Substitutions in a nanobody against a ribosomal subunit interface protein

The target is a ribosomal subunit interface protein from Paracoccaceae: MQKRRDDMQFQMNTGSDIHGDRHLVDDAEKIVTAALGHLAHRLSRLEVHLADVNGAKGGADDIRCTIEARPEGMKPLAVTHSDANAKAAMHGAAKKLRTLLDSEFGKLARR

The starting nanobody is: QVQLVESGGGLVQPGGSLRLSCVDSRSDLEFMIANWYRQAPGKERELVAALFSSGFAEYADSVKGRFTISRDNAKNTVYLQMRDLKPEDTAVYYCNLHYAGEQDDFPWGQGTQVTVSS

The site lies mostly on target strands, including R45, E47, H49, T66, E68, R70 and L77 to T80, along with loop residues K75 and P76. Nanobody positions are counted sequentially, without an antibody numbering scheme. All structures and binding effects here are computed, and only experiments could confirm them.

1. Binder M32 in CDR1 rests against target T66 and E68, while N35 grazes P76. Are M32R and N35D tolerated without loss of affinity? Yes, and predicted affinity even improves, so this design becomes the baseline. R32 keeps both contacts and adds a salt bridge to E68, D35 settles against P76, and binder A100 gains contact with target A78 and V79. The new charge pair plausibly helps, though neither substitution is tested alone.

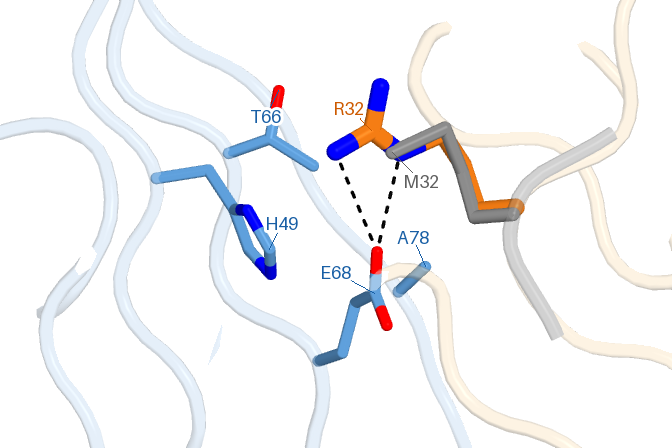
M32R near target T66 and E68, with the old side chain gray, the new one orange and target residues blue. Here and below, any dashes link polar atoms that lie close in one sampled model; the description keeps to bonds found in a majority of the models.

2. Binder A50 brushes target P76, E58 forms a salt bridge with R70, and A100 lies against A78, V79 and T80. Does the A50N, E58Q, A100V variant bind less well than the baseline? Yes, far less well in the prediction, with no reliable placement on the target. Glutamine cannot keep the salt bridge, and the larger replacements for alanine may crowd the interface.

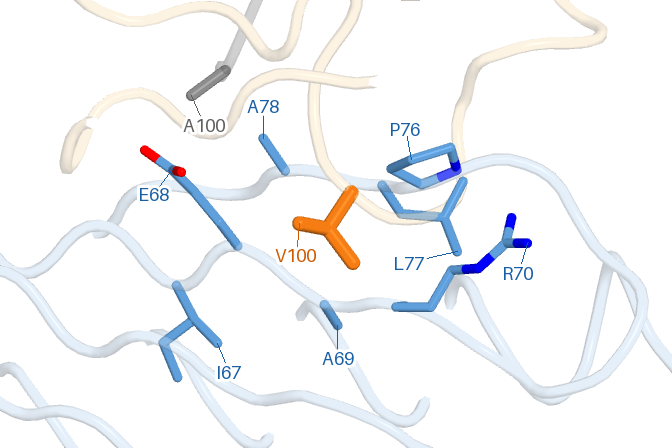
A100V, overlaid on the baseline pose, near target P76, L77 and A78.

3. Binder S54 in CDR2 makes side-chain and backbone hydrogen bonds with target E47, while H98 and D105 in CDR3 skim the target's K75 loop. Would S54R, H98Y and D105T make this binder worse or better? Much worse, the model predicts, and its position becomes uncertain. Arginine could in principle pair with E47, but it is probably too long to replace serine's close hydrogen bond.

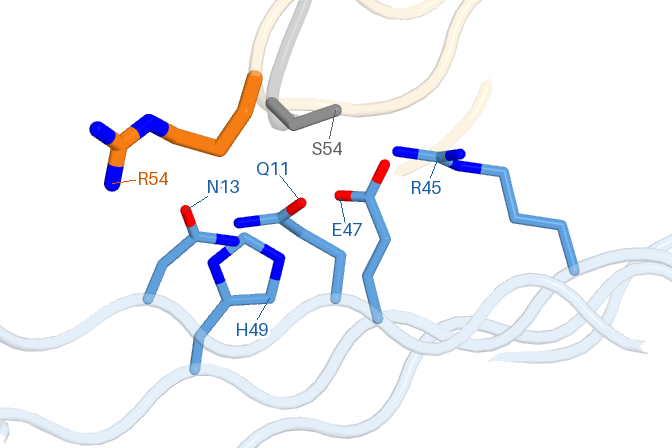
S54R beside target R45, E47 and H49.

4. Binder R32 pairs with target E68, and S53 hydrogen-bonds to that same glutamate. Can the design take R32I and S53R without losing affinity? No, predicted affinity falls sharply, and no convincing complex forms. Moving the positive charge to position 53 apparently cannot make up for disturbing both partners of E68.

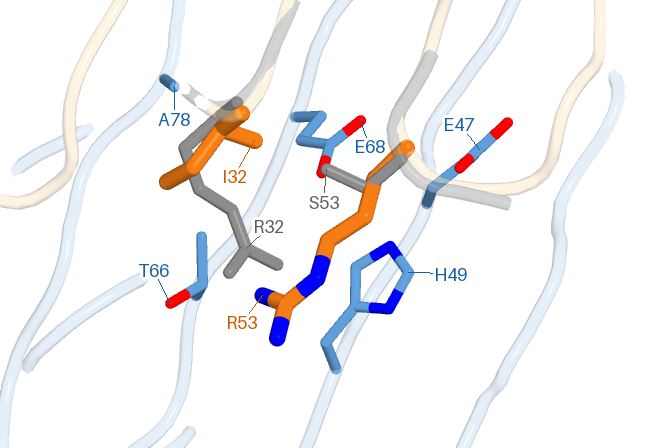
R32I and S53R around target H49, T66 and E68.

5. The ring of binder F52 covers target R45, E47, E68 and A69, next to the bond from S53 to E68. Do F52P and S53E weaken binding? Yes, the expected loss is large, and the binding mode is unresolved. Proline removes the broad ring and constrains the backbone, while glutamate would bring a negative charge up to E68.

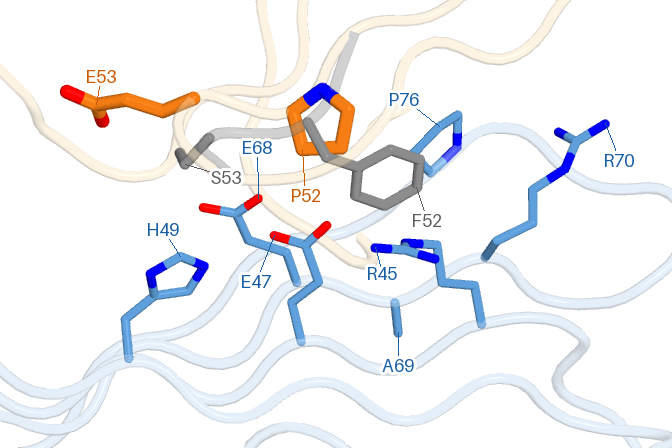
F52P and S53E, overlaid on the baseline pose, near target R45, E47 and E68.

6. Binder A50 sits at the edge of target P76, S53 bonds to E68, and A100 meets the A78 to T80 strand. Would A50P, S53P and A100G help or hurt? They hurt predicted binding badly, leaving no dependable pose. Proline has neither serine's hydroxyl nor a backbone NH to donate, and glycine gives up a packing methyl group, so several causes are possible.

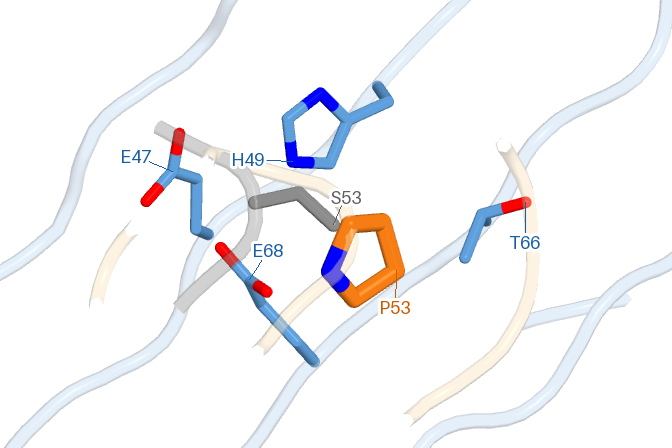
S53P beside target E47, H49 and E68.

7. Binder S54 is bonded to target E47, and G101 only just reaches T80. Is affinity preserved with S54D and G101K? No, it drops steeply in the model, which cannot place the nanobody with confidence. Aspartate would probably repel E47, although lysine may also strain CDR3 by replacing a flexible glycine.

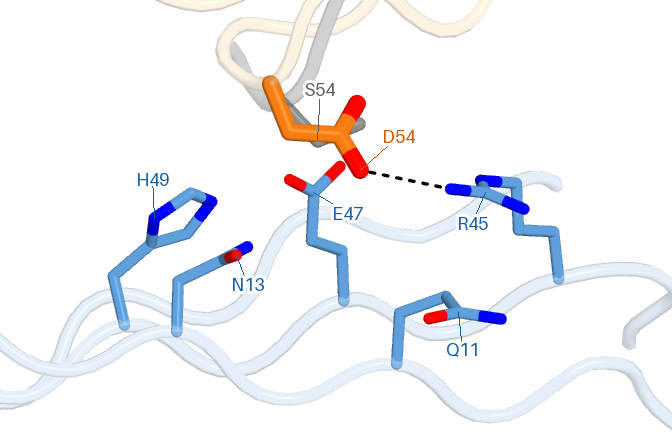
S54D near target N13, R45 and E47.

8. Binder I33 lies against target E68 and P76, S54 bonds to E47, and Y99 has no lasting contact. Does the I33P, S54A, Y99W variant bind less well? Yes, far less well by computation, with no settled orientation. Alanine fits wherever serine does but lacks its hydroxyl, so the lost bond may matter, as may a proline distorting CDR1.

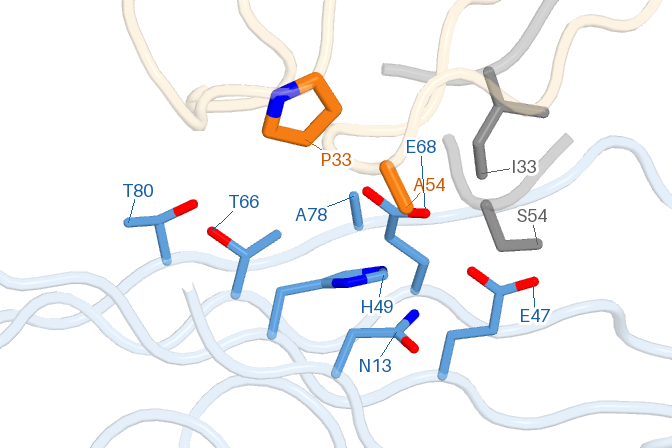
S54A and I33P with target E47, H49 and E68.

9. Binder R32 and S54 engage target E68 and E47 respectively, while D105 lightly touches K75. Would R32E, S54Y and D105Q make binding worse or better? The prediction is much worse, and it offers no trustworthy complex. Reversing the charge at 32 likely turns attraction to E68 into repulsion, and tyrosine is very bulky for a serine's place.

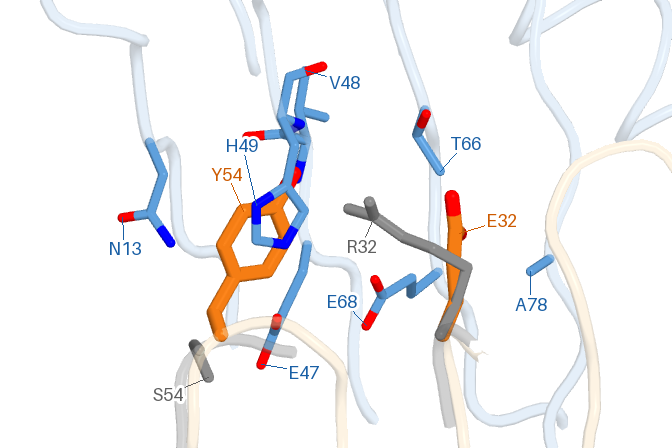
S54Y and R32E, overlaid on the baseline pose, near target E47, T66 and E68.

10. Binder R32 and S53 both hold target E68, and G101 grazes T80. Are R32S, S53L and G101R tolerated? No, modelled affinity is greatly reduced and the docking is uncertain. Serine is short and uncharged, and leucine's side chain cannot hydrogen-bond, so E68 probably loses both side-chain partners.

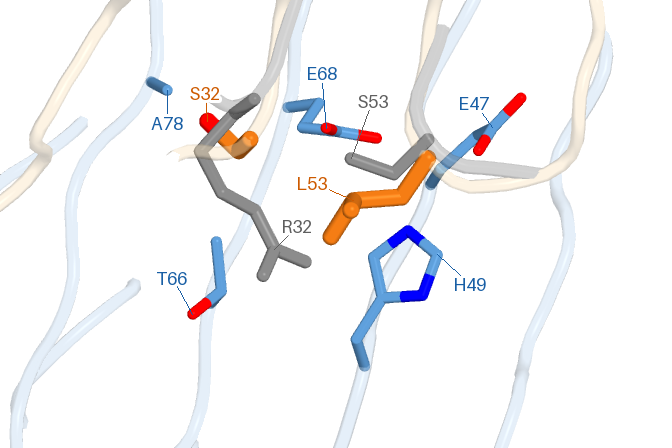
S53L and R32S around target H49, T66 and E68.

11. Binder F52 spans target R45, E47, E68 and A69, S54 bonds to E47, and Y99 makes no steady contact. Do F52L, S54T and Y99H weaken binding? Yes, severely in the prediction, and no clear pose emerges. The CDR2 substitutions look conservative, but leucine lacks a flat face, and threonine's extra methyl group may misalign its hydroxyl.

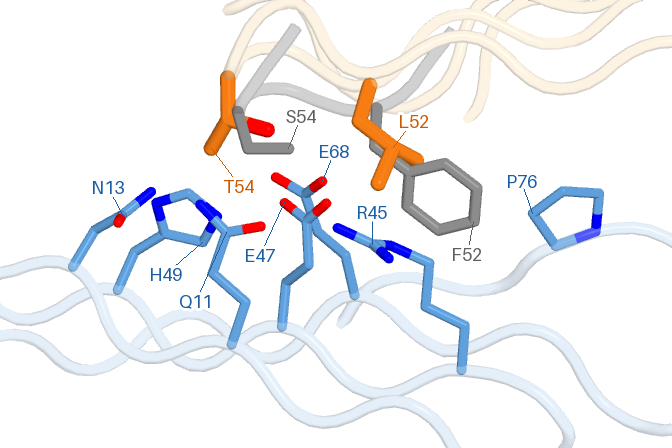
F52L and S54T, overlaid on the baseline pose, near target R45, E47 and E68.

12. Binder I33 and D35 both lean on target P76, with I33 also touching E68, while S54 bonds to E47. Would I33K, D35K and S54H help or hurt? Computed binding is far worse, without a credible arrangement of the two proteins. The lysines would sit near the target's positive R70 and K75, and histidine may be too large at 54.

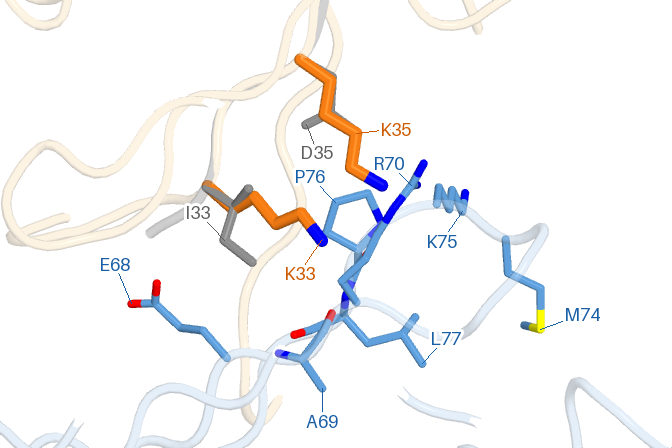
I33K and D35K, overlaid on the baseline pose, near target R70, K75 and P76.

13. Binder F56 rests on target R45, and H98 brushes K75 and P76. Does affinity hold with F56L and H98N? No, a large loss is predicted, and the nanobody finds no definite seat. Aromatic rings pack well against arginine, so leucine may be a poor stand-in, though the polar asparagine could share the blame.

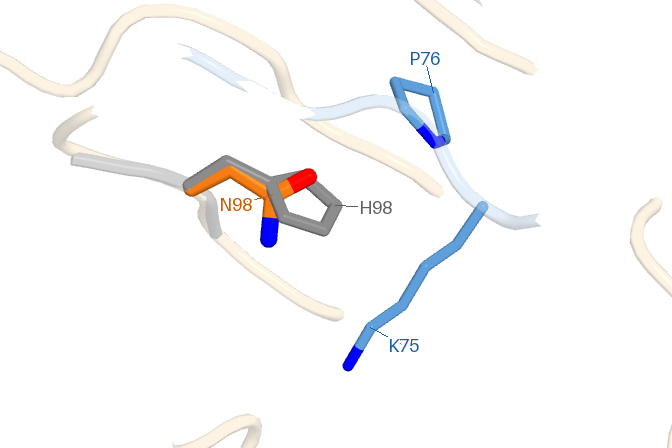
H98N, overlaid on the baseline pose, beside target K75 and P76.

14. Binder F52 and S54 both meet target E47, with the ring also covering R45, E68 and A69. Does the F52A, S54T variant bind less well? Yes, it is expected to bind far less well, and its pose is doubtful. Alanine strips away most of the packing surface, but design 11 also contains S54T, so the two effects remain entangled.

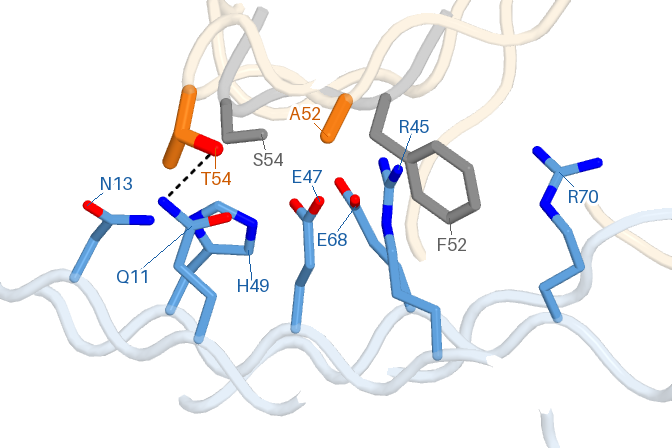
S54T and F52A near target R45, E47 and E68.

15. Binder I33 touches target E68 and P76, F56 lies on R45, and H98 skims K75 and P76. Would I33V, F56Y and H98I make this binder worse or better? Better, by prediction, and all three join the baseline. V33 and Y56 keep the old contacts, while I98 packs against P76 and L77. Binder D35 gains a salt bridge to target R70, though A100 loses contact with A78 and V79. Hydrophobic packing at 98 and the new charge pair may outweigh that loss, but no single substitution can be credited.

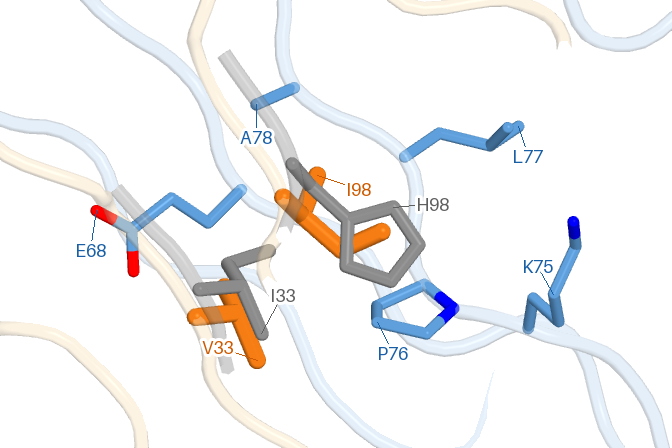
I33V and H98I near target E68, P76 and L77.

16. Binder S53 hydrogen-bonds to target E68, whereas binder D104 now has no stable contact. Are S53E and D104E tolerated without loss of affinity? No, predicted affinity falls a long way, and the complex is no longer well defined. Since D104E is a mild change at a position without steady contacts, repulsion between binder E53 and target E68 is the likelier cause.

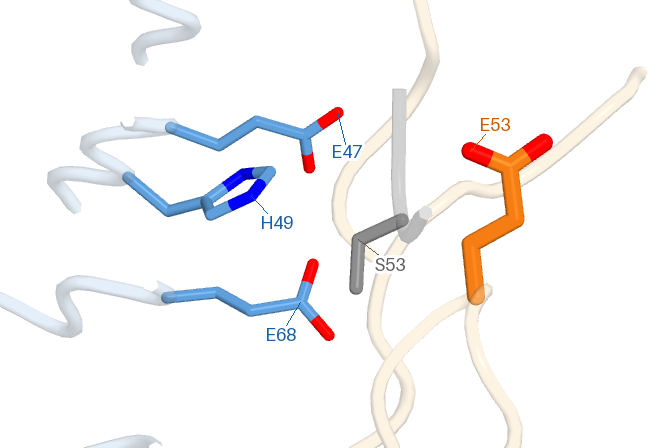
S53E beside target E47, H49 and E68.

The best design overall is design 15, which carries M32R, I33V, N35D, F56Y and H98I. It is predicted to bind far better than the starting nanobody, with moderate confidence in the interface: QVQLVESGGGLVQPGGSLRLSCVDSRSDLEFRVADWYRQAPGKERELVAALFSSGYAEYADSVKGRFTISRDNAKNTVYLQMRDLKPEDTAVYYCNLIYAGEQDDFPWGQGTQVTVSS

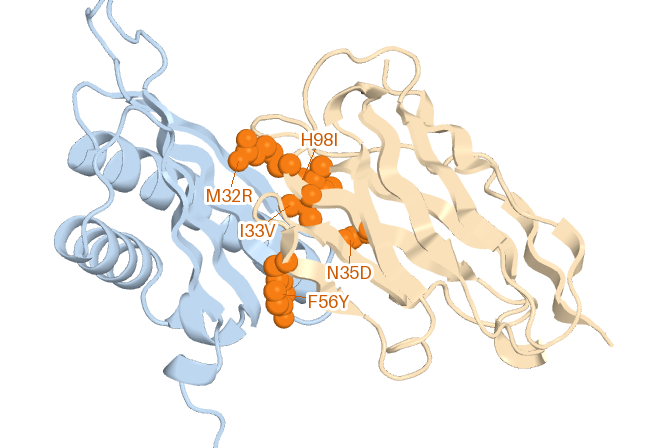
The final complex, with the target pale blue, the binder pale orange and side chains that differ from the start as orange spheres.

What does this target want from a binder? The predictions favor small hydroxyl side chains facing its two glutamates, with binder S53 bonding to E68 and S54 to E47 and R45. They favor opposite charges across the interface, with binder R32 on E68, and D35 and E58 on R70. Aromatic rings suit binder positions 52 and 56, over target R45 and its neighbors. Branched hydrophobic side chains at 33 and 98 suit the patch around target P76, and a small alanine at 100 rests on T80.

The predictions disfavor acids facing E47 or E68, lysines near R70, prolines in the contacting loops, and loss of either aromatic ring. Every design that replaces S53 or S54 fares far worse, even with threonine at 54. Because substitutions always come in groups, these preferences are inferences from the pattern as a whole.